Biochemist: The target is a DUF3168 domain-containing protein: MTTPPSAFPDVEKLVVDVLKADPALAGVTVAAQAPAGFDGTQNAVLVNRRGGAWIGDLHVDKPLIEFEVYAPTKTAAHVLANAARRALLATLGKQLGAHVVSDAEEKDGPRWMPDYLYRGANRYLCVIQLSLNVF

The starting design is an 82-residue minibinder: DFGKKYPPERRERRLQAAQLILKQYQQLIAFARGKNGGKFDPNSVAGKEFLGASPEQRKRLLAPFIKNEEYYKREIAALKAQ

A model of the two together, with the target as the first chain:
């Protein structure tokens, strides 16, 4: 059994960077937490690590990435949710920073969940699990 | 699972990932053995573990790298056979 790293990759930052670079998300707020003044009416993708596992035998971190997608209309939020989903699934076979993405698996497709903390704002949730090699 | 089949596009991306990972293990193993062309990122998890390890600990660290080199060689062969 190998020693786990002292810190796992900052996967939220890595995912935010990937999504910000995607042309389909141009002009969309992409962040690991809601920005100041956020009220759910903006085009936004909020990214959180929801746990995951370390596979020590293979030097792999397997974060579950949840992203919350907001937009002014339900249709727009759905379009952005599918764009973010496609961008993240497309990381398979590429590197995020120093880390090869050896798997990308959709765990929960875009799910409609209005956010009542923001007056029932249009929100879709999606969960994708990545496998990142952490040497 | 080496027996699992993938749609062609996913197979190709998984093959790309496995080839990159294999290269990284081969570079680390070559470095550990003092061979020309051995490279590692000293700031990587494996690099930090190796630099901080005694000679005995380095032998123990090298064994899983060799095991994983073989694992990824097998995965590549299986993906190519699909």
């Amino acid at each position: 059994m190998t020693t786990p790293p002292s810190a796992f990759p900052d996967v939220e930052k890595l995912v935010v960077d990937v999504l910000k670079a995607d042309p389909a998300l141009a002009g969309v707020t992409v962040a690991a937490q809601a920005p100041a003044g956020f009220d759910g009416t903006q085009n936004a993708v909020l990214v959180n690590r929801r746990g995951g596992a370390w596979i020590g035998d293979l030097h792999v971190d397997k974060p579950l990435i949840e992203f919350e997608v907001y937009a002014p209309t339900k249709t727009a939020a759905h379009v952005l949710a599918n764009a973010a989903r496609r961008a993240l699934l497309a990381t398979l076979g590429k590197q995020l920073g120093a880390h090869v993405v050896s798997d990308a698996e959709e765990k929960d497709g875009p799910r409609w969940m209005p956010d009542y903390l923001y007056r029932g704002a249009n929100r879709y949730l999606c969960v994708i699990q990545l496998s990142l090699n952490v040497f | 699972d080496f027996g699992k089949k993938y749609p062609p596009e996913r197979r190709e991306r998984r093959l790309q990932a496995a080839q990159l990972i294999l290269k990284q293990y081969q570079q680390l193993i070559a470095f550990a053995r003092g061979k020309n062309g051995g490279k590692f990122d000293p700031n990587s998890v494996a690099g930090k573990e190796f630099l901080g390890a005694s000679p005995e600990q380095r032998k123990r660290l090298l064994a899983p790298f060799i095991k994983n080199e073989e694992y990824y060689k097998r995965e590549i062969a299986a993906l190519k056979a699909q």

Where do they meet?

Structural biologist: The binder's first helix lies across target L92 and the strand residues V100 to A104. Its second helix meets the target's terminal F135, and its third sits by target D57, L58 and H59. All structures and binding effects here are computed and would need experimental confirmation. Each design is compared with its parent, the best so far.

Biochemist: In helix 1, binder R13 hydrogen-bonds to the backbone of target A90 and L92, while I21 rests on target V100 and N133. Does R13→L with I21→F reduce binding?

Structural biologist: Yes, predicted binding falls sharply. No reliable pose emerges, so contacts cannot tell us which mutation is responsible.

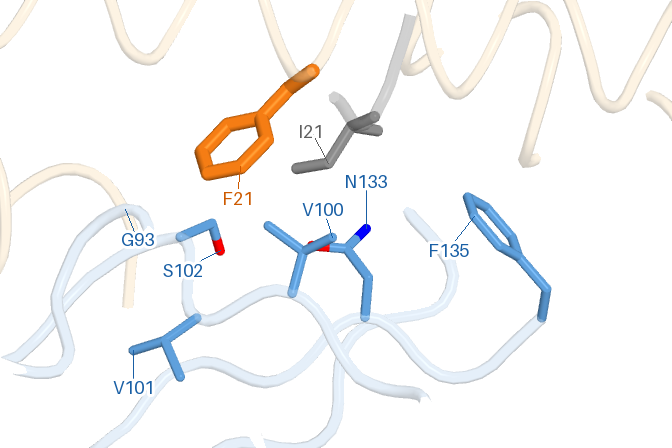
Binder I21→F overlaid on the parent's pose, with the old side chain gray, the new one orange, and target residues including V100 and N133 blue. Dashes in these pictures mark polar contacts in a single prediction; some don't hold up in repeat predictions, and the text doesn't count them.

Biochemist: Binder A17, in helix 1, touches target S102, and E49, in helix 2, grazes target T3. Would A17→I with E49→S leave binding unaffected?

Structural biologist: No, binding is expected to drop. I17 meets target L92 and G93, and S49 has no stable partner. The binder shifts and its R10 loses its hold, perhaps because isoleucine needs more room than alanine.

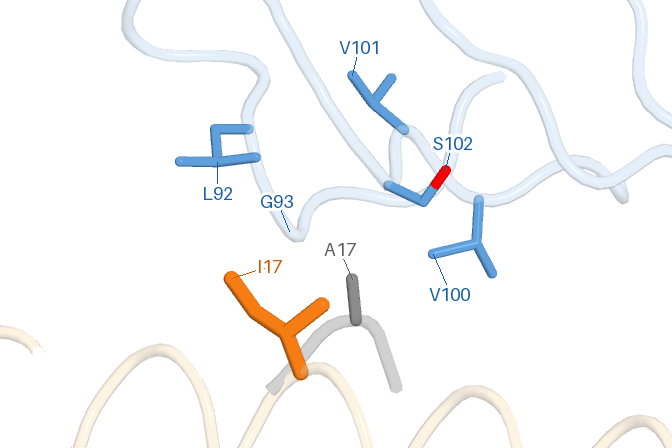
Binder A17→I beside target L92, G93 and S102.

Biochemist: Binder R14, in helix 1, leans on target L92 and forms a salt bridge with D103; A46, in helix 2, touches target F135. Is the binder improved by R14→M and A46→T?

Structural biologist: It appears not; the prediction hardly changes. M14 keeps the contact with target L92, and T46 with F135. That salt bridge seems dispensable here.

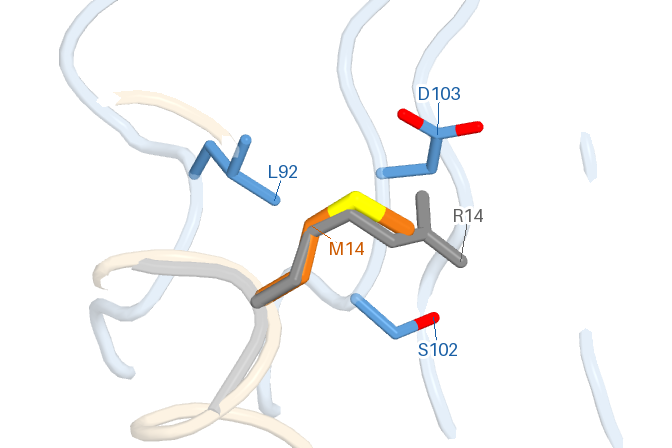
Binder R14→M near target L92, S102 and D103.

Biochemist: Binder R10, in helix 1, touches target L92, pairs with D103 and bonds to the A104 backbone. Tighter or looser after R10→F plus R13→V, which replaces the arginine at target A90 and L92?

Structural biologist: Looser, in the model. F10 finds no lasting contact, and V13 only touches target L92. Neither side chain can donate hydrogen bonds, which probably matters beside exposed backbone.

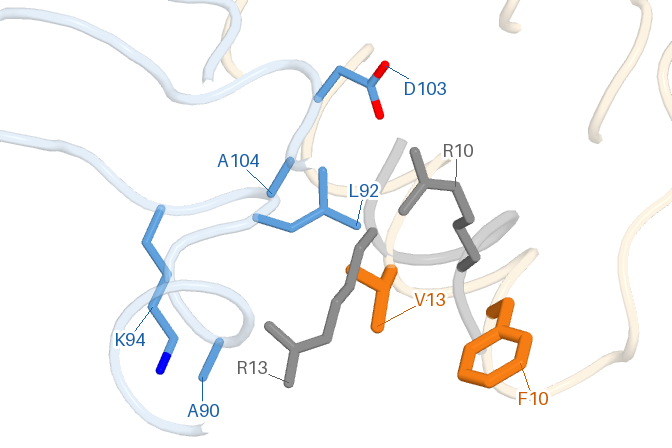
Binder R10→F and R13→V with target A90, L92, D103 and A104.

Biochemist: Binder I21 contacts target V100 and N133, and Y71, in helix 3, lies against target L58. True or false: I21→E with Y71→E binds less tightly than the parent.

Structural biologist: False; predicted binding is roughly equal, and the parent stays. E21 still touches target V100, while E71 disengages. Binder R10 and R14 lose their salt bridges to target D103, but binder K4 pairs with D103 and E105, possibly compensating.

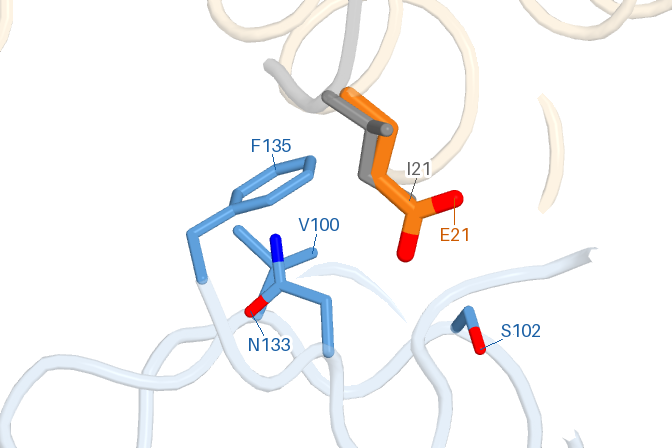
Binder I21→E near target V100 and N133.

Biochemist: Binder L20, in helix 1, sits on target V100, and E49 skims target T3. Does L20→F with E49→V reduce binding?

Structural biologist: Yes, the computed loss is large. There is no dependable pose to inspect; an aromatic ring may crowd target V100, but the valine could also contribute.

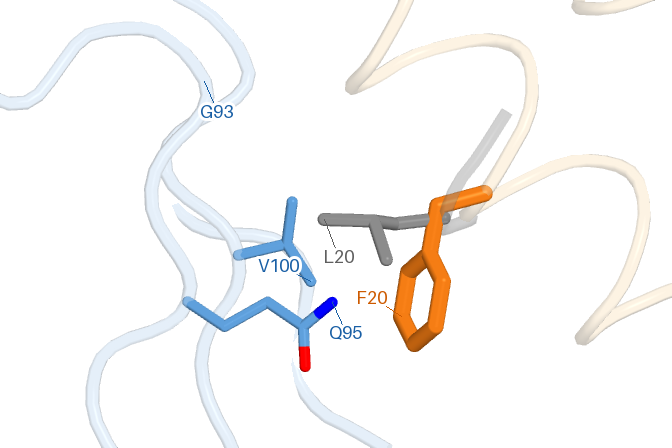
Binder L20→F beside target G93, Q95 and V100.

Biochemist: Would L20→A and A46→V, at the binder's contacts with target V100 and F135, leave binding unaffected?

Structural biologist: Yes, essentially unaffected in the prediction, so neither is kept. Both new residues retain those partners, suggesting that position 20 does not need leucine's full bulk.

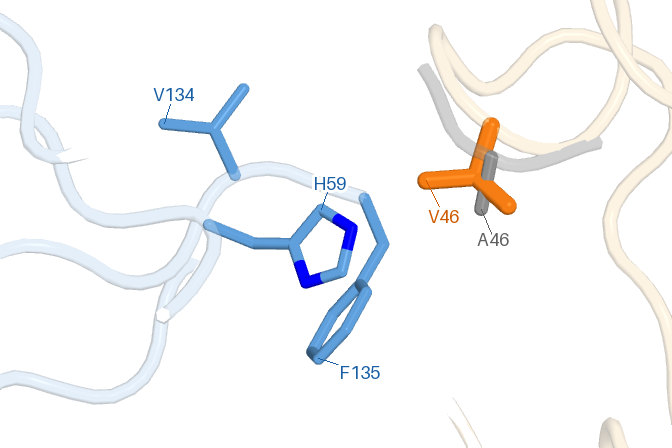
Binder A46→V with target H59, V134 and F135.

Biochemist: Binder R13 bonds to the target backbone, and A17 sits against target S102. Is the binder improved by R13→V with A17→E?

Structural biologist: It appears not; modelled binding worsens. The binder adopts another pose, with E17 on target L92 and V13 lacking a steady partner. Lost hydrogen bonds, or extra size and charge at 17, could be responsible.

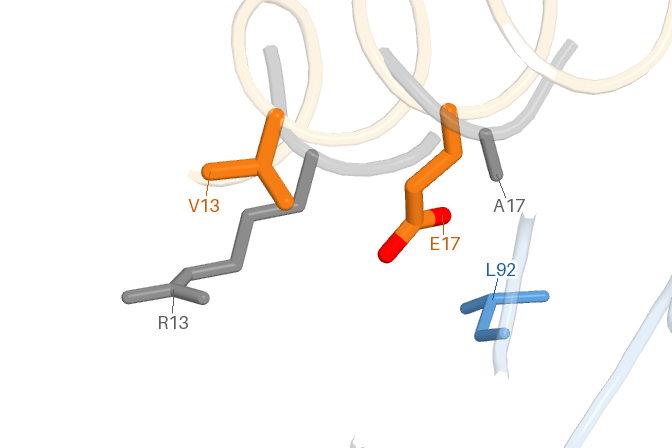
Binder R13→V and A17→E near target L92, with the parent overlaid on the new pose.

Biochemist: Tighter or looser after R13→S and I21→F, where the parent meets target A90 and L92, and V100 and N133, respectively?

Structural biologist: Much looser, by prediction, with no trustworthy pose. Phenylalanine may fit poorly against the target's strands, but both designs containing F21 also lose R13, so the effects cannot be separated.

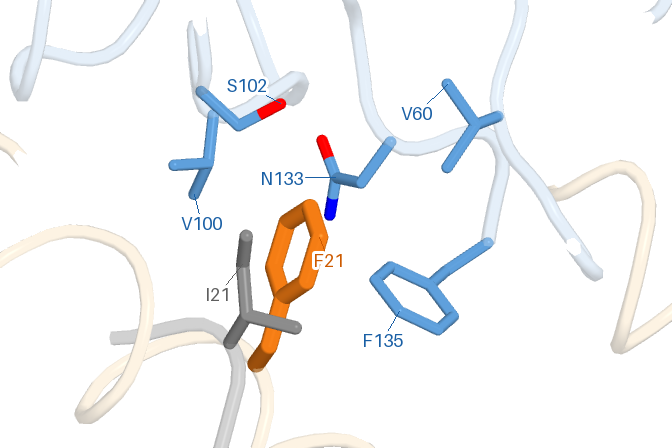
Binder I21→F among target V100, S102, N133 and F135.

Biochemist: Binder N68, in helix 3, bonds to target H59 and the D57 backbone, while L20 covers target V100. True or false: L20→R with N68→H binds less tightly than the parent.

Structural biologist: True, it is predicted to bind less tightly. Its placement is too uncertain to explain why, though a long, charged arginine might suit the nonpolar target V100 poorly.

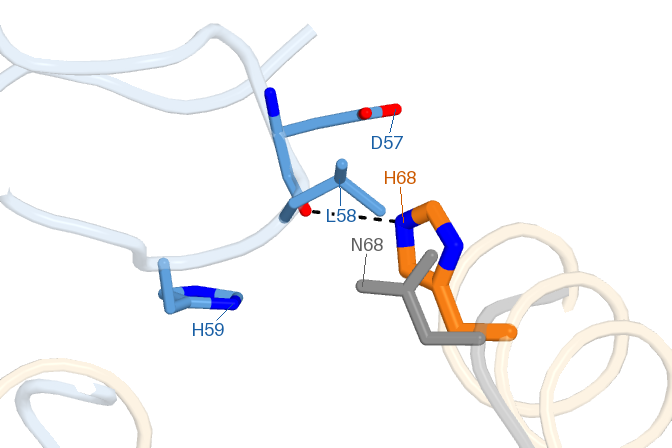
Binder N68→H beside target D57, L58 and H59.

Biochemist: Binder Y25, in helix 1, bonds to target H59 and the L58 backbone and touches F135. Does Y25→M, with R13→T at the contact with target A90 and L92, reduce binding?

Structural biologist: Yes, predicted binding drops greatly, and no convincing pose remains. Removing hydrogen bonds at two distant points along the helix may leave it poorly anchored.

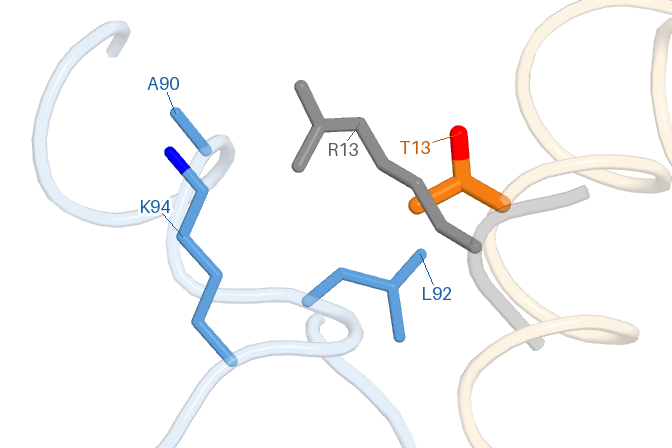
Binder R13→T near target A90, L92 and K94.

Biochemist: In helix 1, binder A17 touches target S102, and Q24 touches target F135. Would A17→L with Q24→A leave binding unaffected?

Structural biologist: No, computed binding drops. The binder docks differently, with L17 on target L92 and A24 on target V100. Isoleucine, glutamate and leucine at 17 all accompany a changed pose, suggesting limited space there.

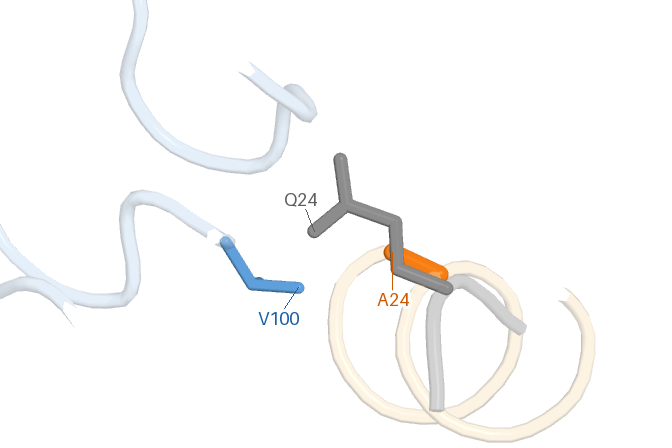
Binder Q24→A near target V100, with the parent overlaid on the new pose.

Biochemist: Binder Y25 reaches target L58, H59 and F135, and P64, in helix 3, touches target T2. Is the binder improved by Y25→N and P64→Q?

Structural biologist: It appears so; predicted binding rises, and this becomes the parent. N25 gives up tyrosine's hydrogen bonds but stays by target F135, which binder L28 and F40 now also reach. Q64 meets target D57. These gains may outweigh the losses, though neither mutation can be credited alone.

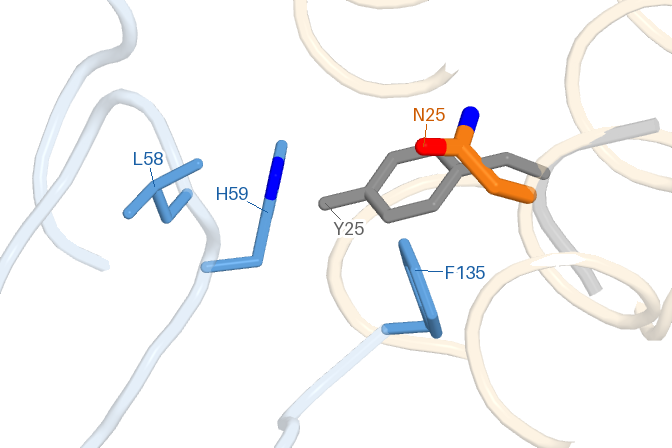
Binder Y25→N with target L58, H59 and F135.

Biochemist: Binder R14 contacts target L92 and D103, and F65, in helix 3, rests on target H59. Tighter or looser after R14→K and F65→Y?

Structural biologist: Tighter, in the model, and both carry forward. K14 keeps arginine's contacts, including the salt bridge, and adds a hydrogen bond to the target's S102 backbone. Y65 has no persistent contact. The shorter lysine may fit this strand better, but its effect is not isolated.

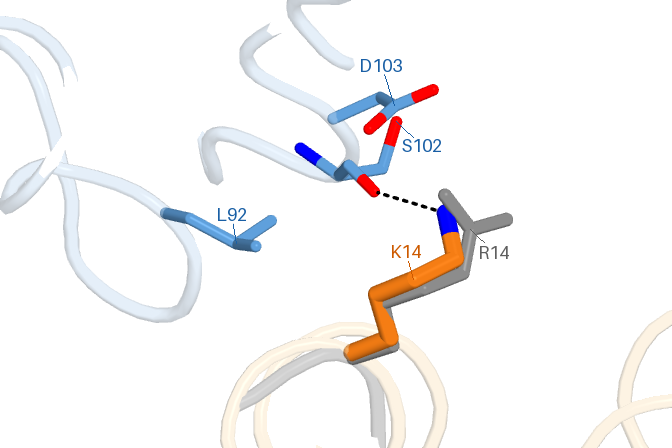
Binder R14→K beside target L92, S102 and D103.

Biochemist: Binder R10 holds target L92, D103 and A104, and L28, further along helix 1, touches target F135. True or false: R10→V with L28→P binds less tightly than the parent.

Structural biologist: True, far less tightly by prediction, so the parent stands. V10 only brushes target L92, P28 loses contact, and binder I21 and F40 let go of target F135. Valine cannot replace the salt bridge, and proline probably distorts the helix because it lacks a backbone hydrogen-bond donor.

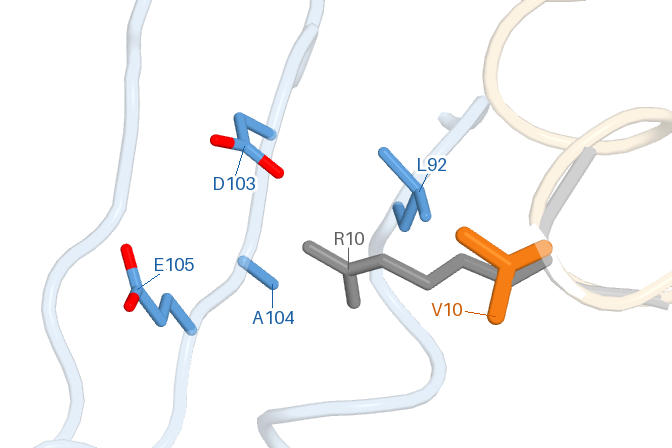
Binder R10→V near target L92, D103 and A104.

Biochemist: In the parent, binder N25 only grazes target F135, while A46 touches it and shares a backbone hydrogen bond with it. Does N25→Y with A46→R reduce binding?

Structural biologist: No, it increases predicted binding, and both are kept. Y25 regains its bonds to target H59 and the L58 backbone. R46 retains alanine's contacts and adds hydrogen bonds to target H59 and the V134 backbone. Binder L28 leaves target F135, but the two long side chains plausibly compensate by tying the target's H59 region to its terminus.

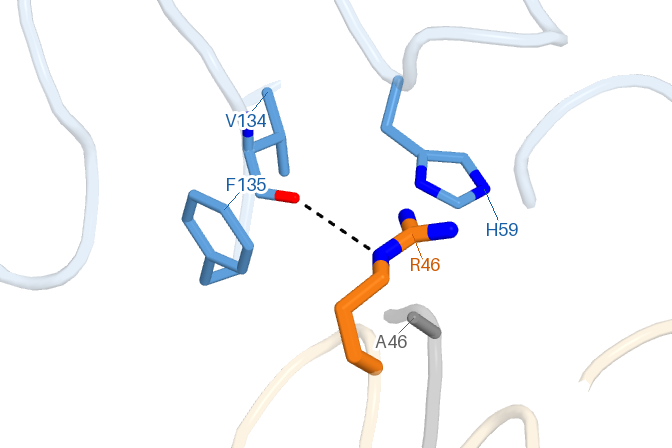
Binder A46→R with target H59, V134 and F135.

Biochemist: Which design is best overall?

Structural biologist: That one, predicted to bind far better than the start, with a confidently modelled interface. It carries R14→K, A46→R, P64→Q and F65→Y, with tyrosine back at 25: DFGKKYPPERRERKLQAAQLILKQYQQLIAFARGKNGGKFDPNSVRGKEFLGASPEQRKRLLAQYIKNEEYYKREIAALKAQ

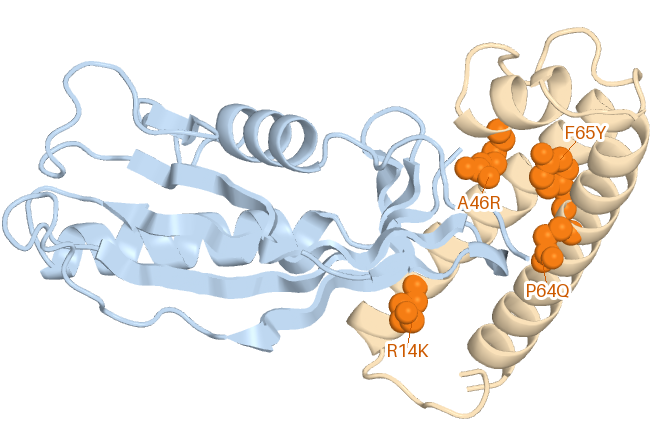
The whole final complex, with the target pale blue, the binder pale orange, and side chains that differ from the start as orange spheres.

Biochemist: What does this target want from a binder?

Structural biologist: Since the mutations come in pairs, individual preferences are inferences. Around target L92 and D103, the predictions favor long, positively charged side chains, whose nonpolar stems can cover the leucine while their tips reach the aspartate or backbone. That means arginine at binder 10 and 13, and lysine at the more tolerant 14. Every design replacing R10 or R13 fares worse, although R13 only touches target L92 in the final model.

Over target V100 and S102, they favor alanine at binder 17 and aliphatic residues at 20 and 21, though glutamate at 21 is tolerated. Target F135 is surrounded by binder I21, Q24, Y25, F40, V45 and R46. Tyrosine at 25 and arginine at 46 are favored together, covering that ring while bonding to target H59. In helix 3, the polar Q64 and N68 bond to the target's D57 backbone, and Y65 and Y71 lie against target H59 and L58 in the final model.

The predictions argue against enlarging binder 17, placing phenylalanine at 20 or 21, replacing the arginines at 10 and 13, and putting proline within helix 1.